A binder at this site has to cover a helical surface where greasy side chains lie right beside glutamates. Shielding hydrocarbon from water is generally favorable, but covering a carboxylate is costly unless a polar partner replaces the water it loses. The target is a transcription regulator PadR N-terminal domain-containing protein, and the binder is a nanobody. Nothing here rests on binding measurements: every structure and every outcome is a computed prediction.

Target sequence: MNVQFKKGVLELVVLEEIKKTDQYGYELSQNIGKHLSIADGTLYPMLRRLVKEGVLETYSGKESSGPARKYYKITDSGKIHLEALKVEWRELVSAVERLISEKEG

Starting nanobody: EVQLQESGGGLVQAGGSLRLSCAASGRISRSFIMGWFRQAPGKEREFVAEILLATGRTYYADSVKGRFTISRDNAKNTVYLQMNSLKPEDTAVYYCAARRPFFGGYSYWGQGTQVTVSS

The predicted pose of the binder on its target:
């Protein structure tokens, strides 16, 4: 499997979750875990890279109490990146589904 | 393999307008993001604007927001940069670029077109 393709699929899922709501790492890990298995050893390096690339930004959690938490937020550039990932994903799914359906006929 | 060819650069007075074109050929698809970058003499190349070919959604650098508009014509595989209210500080070589999001950052680049804004 192409390493870049696998990376893009995982990025799509991560970015979609963060777009729904800004999240810190543990919370994000739990929410993604409802849909598919992803190891922390894969997730946190991806988050660091996405921040470095300007797809995500971070901020410290507010007030309340306890230690500040690092929240991840999708940037405007990141939203374009996510839309492009969705376009590629939908095109792939459509092609695969067409081939699968041809076997039934 | 994607090939990019810019056109439309030139000399213009401050306050004027120019429209740059970037024709893309090769294995380009709707999932590509195309953009414009610029580089003034002695400075680093900087991002200007980008557009997702599939949807037309755009993103701009703060320095050009409100003055520049990126657009696309998918039938011609061409992206445009409409530059209005030009300032001397917009003087640079403008580069068209393209990227596929699954495959990282901008990998395809044009040769550049010179834009010179006189005071």
């Amino acid at each position: 499997m192409n390493v870049q393709f696998k990376k893009g699929v995982l990025e799509l899922v991560v970015l979609e979750e963060i777009k729904k709501t800004d999240q810190y790492g543990y919370e994000l890990s739990q929410n993604i875990g409802k849909h598919l298995s992803i190891a922390d050893g894969t997730l946190y390096p991806m988050l660091r890279r996405l921040v470095k690339e300007g797809v995500l930004e971070t901020y410290s959690g507010k007030e309340s109490s306890g230690p500040a938490r690092k929240y991840y937020k999708i940037t405007d550039s990141g939203k374009i990146h996510l839309e492009a990932l969705k376009v590629e994903w939908r095109e792939l799914v459509s092609a695969v589904e067409r081939l699968i359906s041809e076997k039934e006929g | 393999e994607v090939q990019l060819q810019e056109s439309g650069g030139g000399l213009v007075q401050a306050g004027g307008s120019l429209r740059l074109s970037c024709a893309a050929s090769g294995r380009i698809s709707r999932s590509f993001i195309m953009g414009w970058f610029r580089q003034a003499p002695g400075k680093e190349r900087e991002f200007v604007a980008e557009i997702l070919l599939a949807t037309g959604r755009t993103y701009y650098a703060d320095s050009v927001k409100g003055r520049f508009t990126i657009s696309r014509d998918n039938a011609k595989n061409t992206v445009y940069l409409q530059m209005n209210s030009l300032k001397p500080e917009d003087t640079a070589v403008y580069y068209c670029a393209a990227r596929r999001p699954f495959f990282g950052g901008y990998s395809y680049w044009g040769q550049g077109t010179q834009v010179t804004v006189s005071s």

Residues are numbered sequentially along each chain, without an antibody numbering scheme. All edits are in the nanobody's binding loops, CDR1 to CDR3. Each mutant is made from, and compared with, the parent sequence, meaning the best design so far.

Binder Ser31 in CDR1 rests against target Glu88, and binder Arg100 in CDR3 forms a salt bridge with the same glutamate. If we introduce Ser31His/Arg100Lys, should we expect the binder to improve?

Result: No, expect a decline, so the starting design remains the parent sequence. The mutant cannot be placed reliably on the target. Lysine keeps the positive charge, so its different geometry or the added bulk of histidine may be responsible.

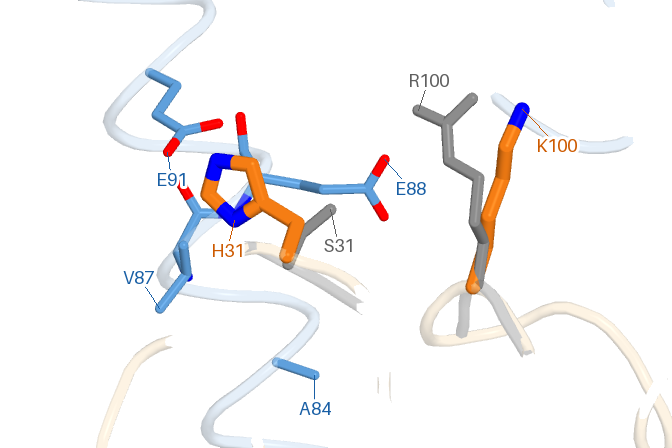
Ser31His/Arg100Lys is laid onto the parent's pose, with old side chains gray, new ones orange, and target Ala84, Val87, Glu88 and Glu91 blue. These views use one predicted model apiece and draw its polar contacts as dashes; a bond that most other predictions lack is treated as absent in the text.

Binder Arg57 in CDR2 lies against target Ile80 and pairs with the charge of target Glu83, as binder Arg100 does with target Glu88. If Arg57Ser/Arg100Asn is made, does binding suffer?

Result: No, predicted binding improves greatly, and this mutant becomes the parent sequence. Ser57 keeps the Ile80 contact and hydrogen-bonds to Glu83, while Asn100 and the unedited binder Ser31 both hydrogen-bond to Glu88. Short, neutral groups may satisfy these glutamates without the cost of confining long, flexible arginines, though neither edit can be credited alone.

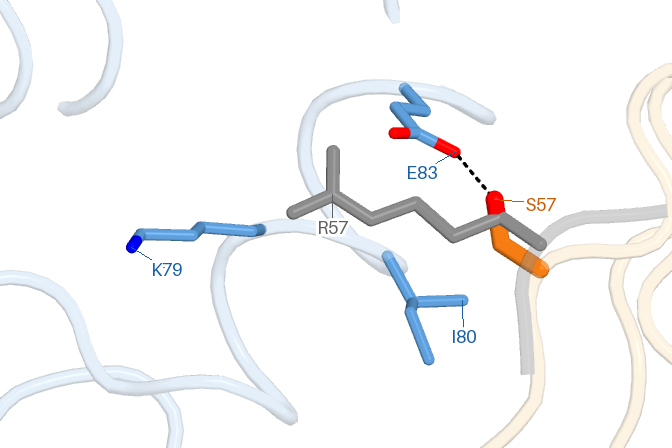
Arg57Ser is shown with target Lys79, Ile80 and Glu83.

Binder Ser57 now meets target Ile80 and Glu83, and binder Asn100 hydrogen-bonds to target Glu88. Is Ser57Arg/Asn100Gly likely to be harmful to binding?

Result: Yes, it is predicted to be very harmful. Arg57 regains its salt bridge, but Gly100 makes no lasting contact. Despite small gains elsewhere, binder Pro101 loses target His81, and binder Phe102 loses target Phe5 and Val9. Glycine may loosen CDR3, and the restored charge pair does not rescue the mutant.

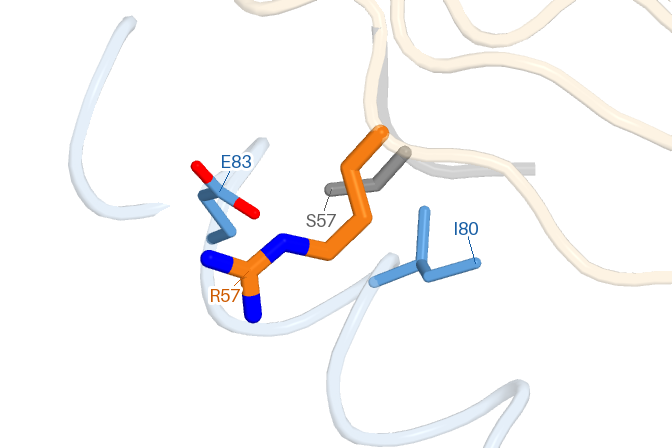
Ser57Arg is shown with target Ile80 and Glu83.

Binder Ser31 sits against target Val87 and hydrogen-bonds to target Glu88, while binder Arg99 in CDR3 only grazes target His81. Is Ser31Tyr/Arg99Thr likely to hurt the interaction?

Result: Yes, the prediction is that it hurts badly. No dependable model of the complex emerges. A tyrosine ring may not fit where serine does, but the loss of Arg99 could also matter.

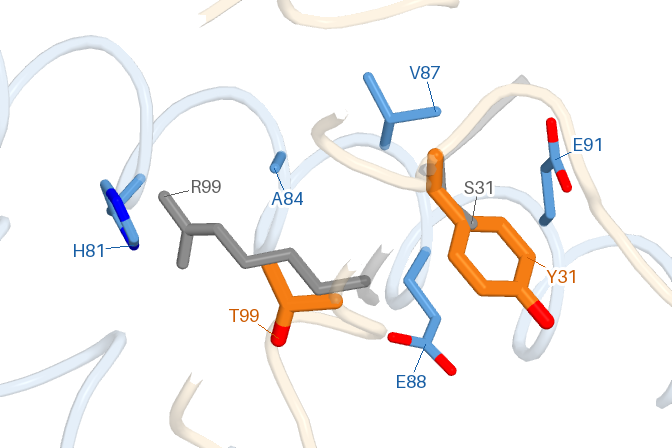
Ser31Tyr/Arg99Thr is shown with target His81, Ala84, Val87, Glu88 and Glu91.

Binder Phe102 in CDR3 nestles among target Phe5, Gly8, Val9, Leu85, Glu88, Trp89 and Leu92, whereas binder Arg99 just reaches target His81. What verdict describes the predicted binding consequence of Arg99Phe/Phe102Asn?

Result: Decline. Phe99 settles against His81, which also gains contact with binder Ile33 and Glu50. Asn102, however, keeps only Glu88, with a hydrogen bond, and binder Asn100, Pro101 and Phe103 each lose a contact. The gains around His81 apparently cannot repay the emptying of a largely hydrophobic pocket.

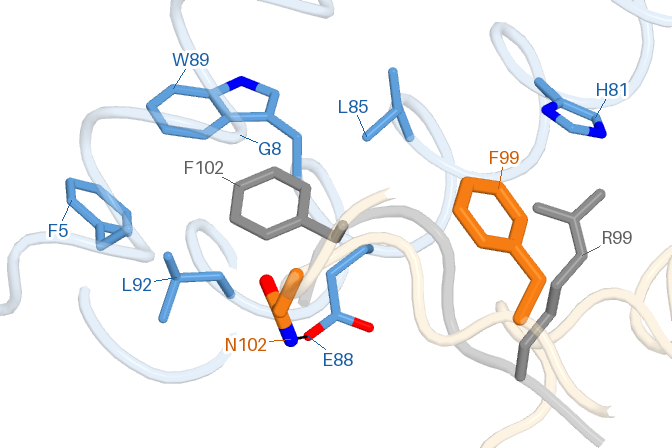
Arg99Phe/Phe102Asn is shown with target Phe5, Gly8, His81, Leu85, Glu88, Trp89 and Leu92.

Binder Ser29 in CDR1 brushes target Glu88 and Glu91, and binder Tyr59 in CDR2 leans on target Ser77. If we introduce Ser29Thr/Tyr59Phe, should we expect the binder to improve?

Result: No, expect no meaningful change, and the edits are not kept. Thr29 stays marginal, while Phe59 lies against target Asp76, Ser77 and Ile80. Both edits are conservative, and the outcome suggests that the tyrosine hydroxyl contributes little.

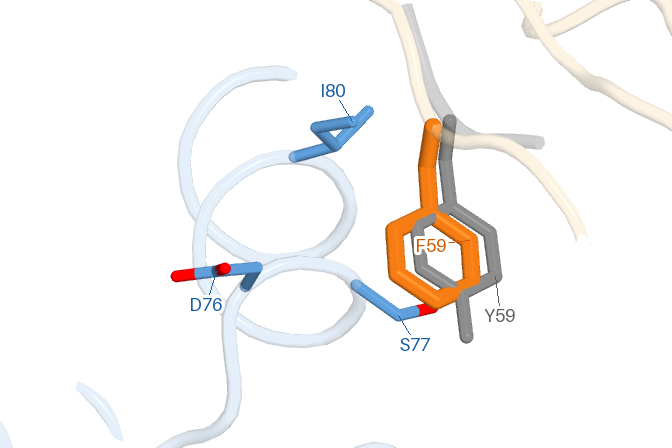
Tyr59Phe is shown with target Asp76, Ser77 and Ile80.

Binder Ser57 touches target Ile80 and hydrogen-bonds to target Glu83, while binder Phe103 in CDR3 rests on target Glu88. If Ser57Asn/Phe103Leu is made, does binding suffer?

Result: Yes, predicted binding suffers greatly. Asn57 only skims its neighbors, and Leu103 finds no stable partner. Binder Asn100 loses its bond to Glu88, and binder Pro101 and Phe102 lose target His81 and Val9, respectively. The spread of these losses suggests that the CDR3 contacts depend on one another.

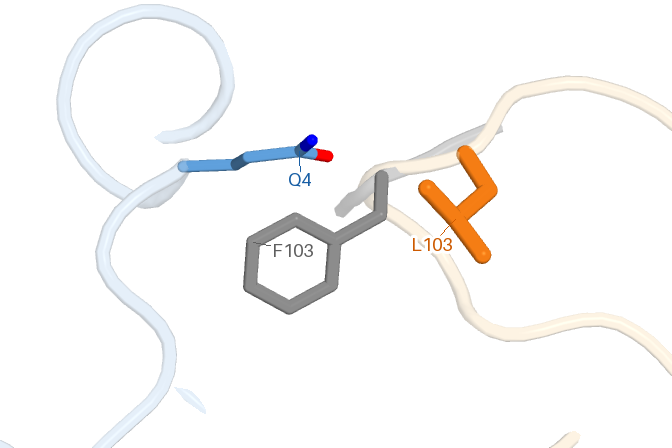
Phe103Leu is shown with target Gln4, with the parent laid onto the mutant's pose.

Binder Ser31 contacts target Val87 and Glu88, and binder Tyr59 contacts target Ser77. Is Ser31Tyr/Tyr59Trp likely to be harmful to binding?

Result: Yes, severe harm is predicted, and the binding arrangement is too uncertain to interpret. Both mutants carrying Tyr31 fare badly, which points to crowding there without clearing the larger ring at position 59.

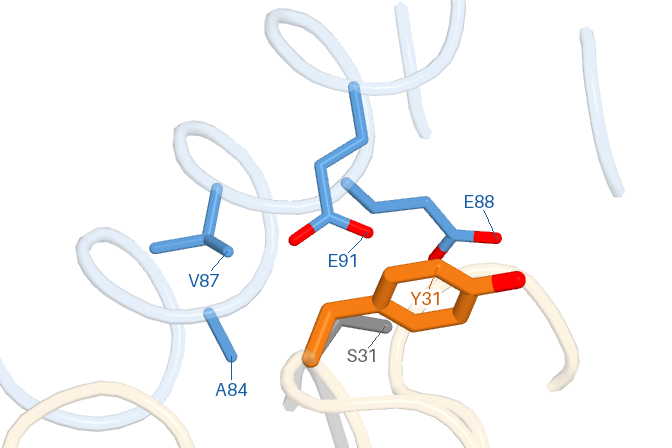
Ser31Tyr is shown with target Ala84, Val87, Glu88 and Glu91.

The hydroxyl of binder Ser31 can serve target Glu88 as a hydrogen-bond donor, and binder Tyr59 lies on target Ser77. Would you expect Ser31Ile/Tyr59Val to hurt the interaction?

Result: Yes, the computed interaction is much poorer, with no trustworthy contacts to inspect. Isoleucine would put a branched hydrocarbon beside a carboxylate, and valine may be too short to replace an aromatic ring. Either could contribute.

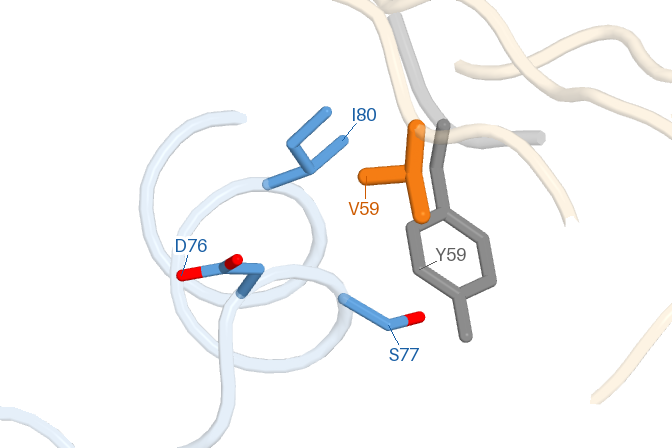
Tyr59Val is shown with target Asp76, Ser77 and Ile80.

Binder Arg30 in CDR1 forms a salt bridge with target Glu91, and binder Thr55 in CDR2 lightly touches target Glu83. What verdict describes the predicted binding consequence of Arg30Asp/Thr55Gly?

Result: Decline. Asp30 places a negative charge near Glu91 and Gly55 has no persistent contact, although binder Phe103 picks up target Gln4. Turning attraction into repulsion is the likeliest cause, but added flexibility from glycine cannot be excluded.

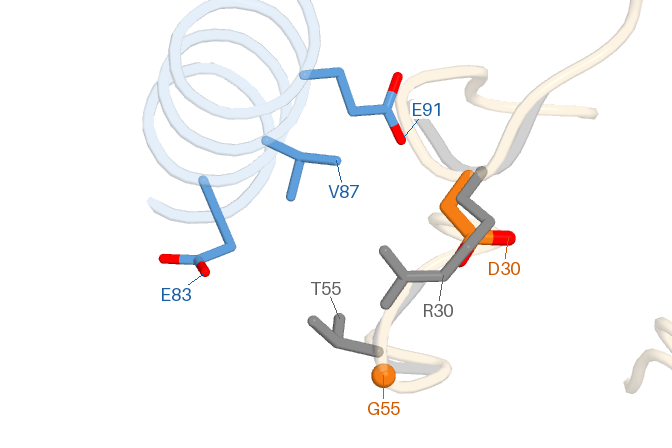
Arg30Asp/Thr55Gly is shown with target Glu83, Val87 and Glu91.

Binder Pro101 in CDR3 fits against target His81 and Ala84, and binder Ser57 meets target Ile80 and Glu83. If we introduce Ser57Trp/Pro101Phe, should we expect the binder to improve?

Result: No, expect a steep decline. The modelled nanobody finds no convincing position on the target. Large rings replace compact residues close to the helix and plausibly hold the loops away from it.

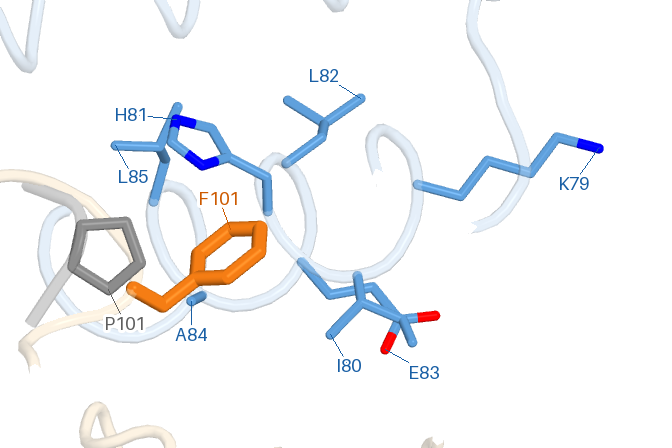
Pro101Phe is laid onto the parent's pose beside target Lys79, Ile80, His81, Leu82, Glu83, Ala84 and Leu85.

With binder Ser57 still hydrogen-bonded to target Glu83, and binder Pro101 against target His81 and Ala84, is Ser57Arg/Pro101Met likely to be harmful to binding?

Result: Yes, a large loss is predicted, again without a reliable structure. Flexible side chains do not succeed where the rings fail, so these positions may need small residues, or CDR3 may rely on proline's backbone constraint.

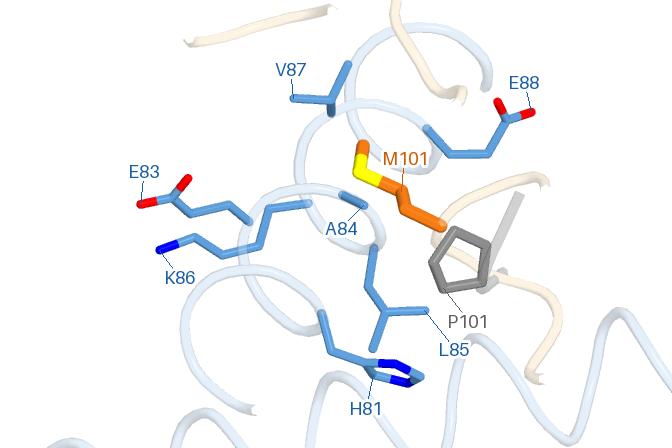
Pro101Met is laid onto the parent's pose beside target His81, Glu83, Ala84, Leu85, Lys86, Val87 and Glu88.

Binder Pro101 covers target His81 and Ala84, and binder Phe102 fills the pocket that includes target Phe5, Leu85 and Trp89. What verdict describes the predicted binding consequence of Pro101Asn/Phe102Ser?

Result: Decline. Asn101 hardly reaches His81, Ser102 only brushes Leu85, and binder Asn100 and Phe103 lose their interactions with target Glu88. Small polar groups probably cannot replace the nonpolar surface that seats this loop.

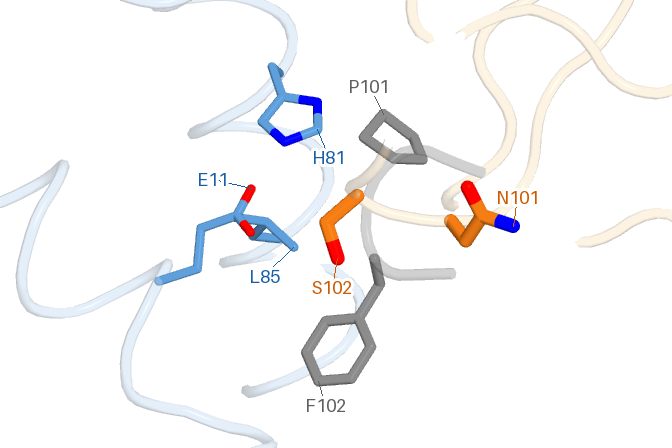
Pro101Asn/Phe102Ser is shown with target Glu11, His81 and Leu85, with the parent laid onto the mutant's pose.

Binder Arg30 pairs with target Glu91, and binder Leu52 in CDR2 lies across target Glu83 and Ala84. Is Arg30Tyr/Leu52Asp likely to hurt the interaction?

Result: Yes, it is expected to hurt a great deal. The modelled complex is too uncertain to show why. On chemical grounds, tyrosine gives up a salt bridge, while aspartate exchanges a hydrophobic contact for a negative charge next to Glu83.

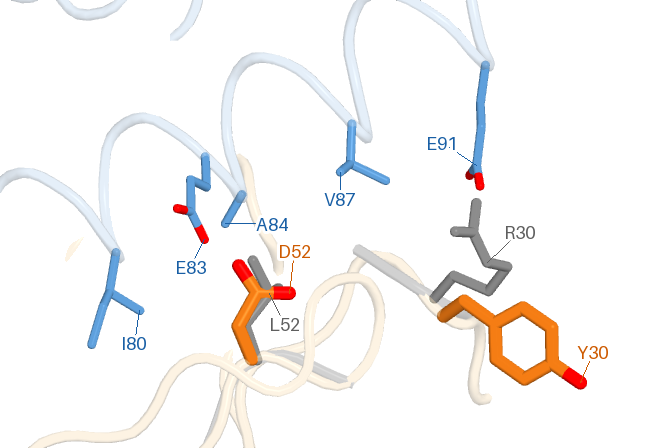
Arg30Tyr/Leu52Asp is laid onto the parent's pose beside target Ile80, Glu83, Ala84, Val87 and Glu91.

Binder Thr55 makes glancing contact with target Glu83, and binder Phe103 rests on target Glu88. If Thr55Asn/Phe103Tyr is made, does binding suffer?

Result: No, predicted binding improves, and this mutant becomes the parent sequence. Tyr103 keeps the contact with Glu88, adds a hydrogen bond to it and also lies against target Gln4. Asn55 remains peripheral. The new hydroxyl is the more plausible source of the gain, though the edits are not tested separately.

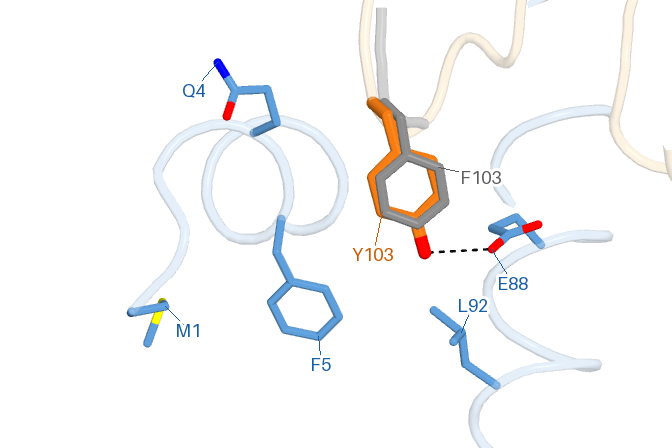
Phe103Tyr is shown with target Met1, Gln4, Phe5, Glu88 and Leu92.

Binder Ile33 in CDR1 presses against target Ile80 and Ala84, and binder Asn100 hydrogen-bonds to target Glu88. If we introduce Ile33Pro/Asn100Thr, should we expect the binder to improve?

Result: No, expect a large decline, with no credible placement on the target. Proline may distort the backbone at the end of CDR1, and the shorter threonine may fail to reach Glu88.

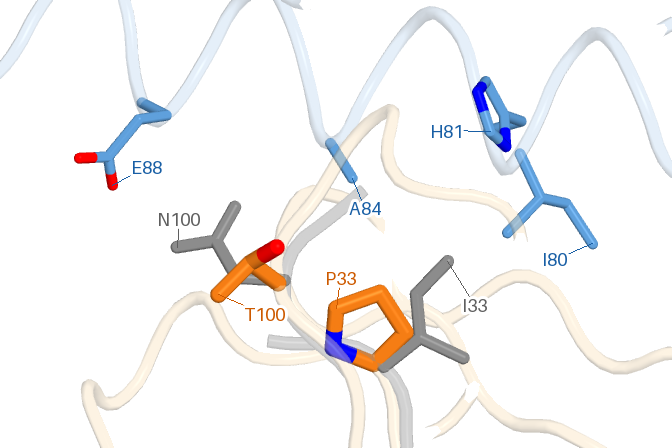
Ile33Pro/Asn100Thr is laid onto the parent's pose beside target Ile80, His81, Ala84 and Glu88.

Binder Ser31 and binder Ala54 in CDR2 both touch target Val87, and Ser31 also hydrogen-bonds to target Glu88. If Ser31Gly/Ala54Gly is made, does binding suffer?

Result: Yes, predicted binding suffers. Gly31 makes only faint contacts, and Gly54 holds none. Binder Ser29 gains a hydrogen bond to Glu88 and binder Arg30 settles against target Glu91, but these do not compensate. Even very small side chains seem to matter here, by filling space or restraining the loops.

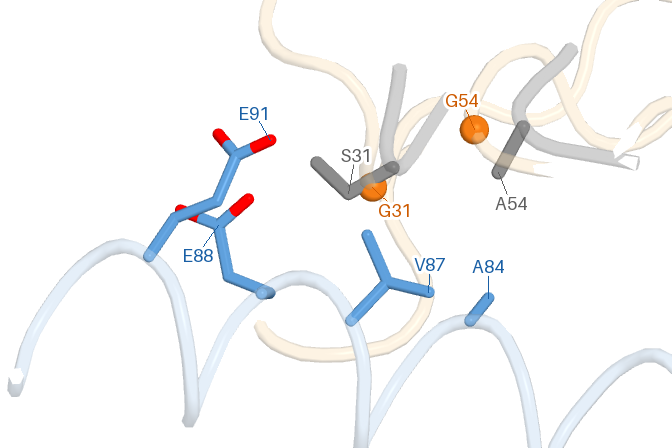
Ser31Gly/Ala54Gly is shown with target Ala84, Val87, Glu88 and Glu91.

The best design overall carries Thr55Asn/Arg57Ser/Arg100Asn/Phe103Tyr. It is predicted to bind far better than the starting nanobody, although confidence in its modelled interface is only moderate.

Final nanobody: EVQLQESGGGLVQAGGSLRLSCAASGRISRSFIMGWFRQAPGKEREFVAEILLANGSTYYADSVKGRFTISRDNAKNTVYLQMNSLKPEDTAVYYCAARNPFYGGYSYWGQGTQVTVSS

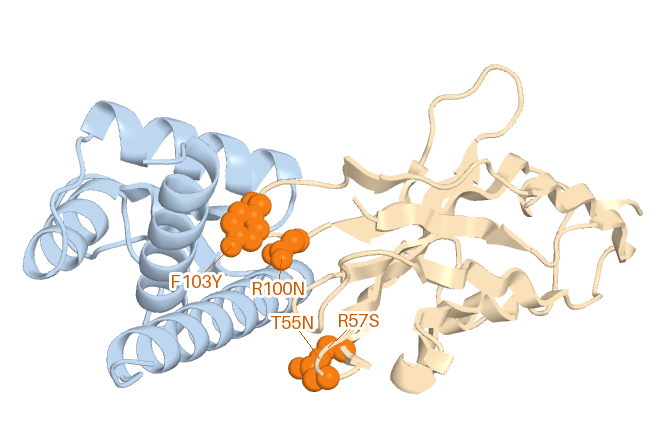
The whole final complex shows the target in pale blue, the binder in pale orange, and side chains that differ from the start as orange spheres.

For this target, the predictions favor a hydrophobic anchor supported by close-fitting neighbors. Binder Phe102 occupies the pocket lined by target Phe5, Val9, Leu85, Trp89 and Leu92, and its backbone hydrogen-bonds to that of target Gly8. Binder Ile33, Leu52, Ala54 and Pro101 provide nonpolar cover along the target helix from Ile80 to Val87. At the edge, binder position 59 appears to accept tyrosine or phenylalanine.

Around that core, they favor neutral hydrogen-bond donors for target Glu88, supplied by binder Ser31, Asn100 and Tyr103. A small serine suits binder position 57, where it touches target Ile80, although its hydrogen bond to target Glu83 is absent from the final model. Arginine still has a place, with binder Arg30 pairing with target Glu91 and binder Arg99 hydrogen-bonding to target His81.

Because the edits come in pairs, rules for single positions remain inferences. Within that limit, the predictions argue against bulk at binder positions 31, 57 and 101, small polar replacements for Phe102, acidic residues facing the target's glutamates, and glycine where a side chain makes contact. They also caution against matching every glutamate with an arginine, since a compact, neutral partner can be the better fit.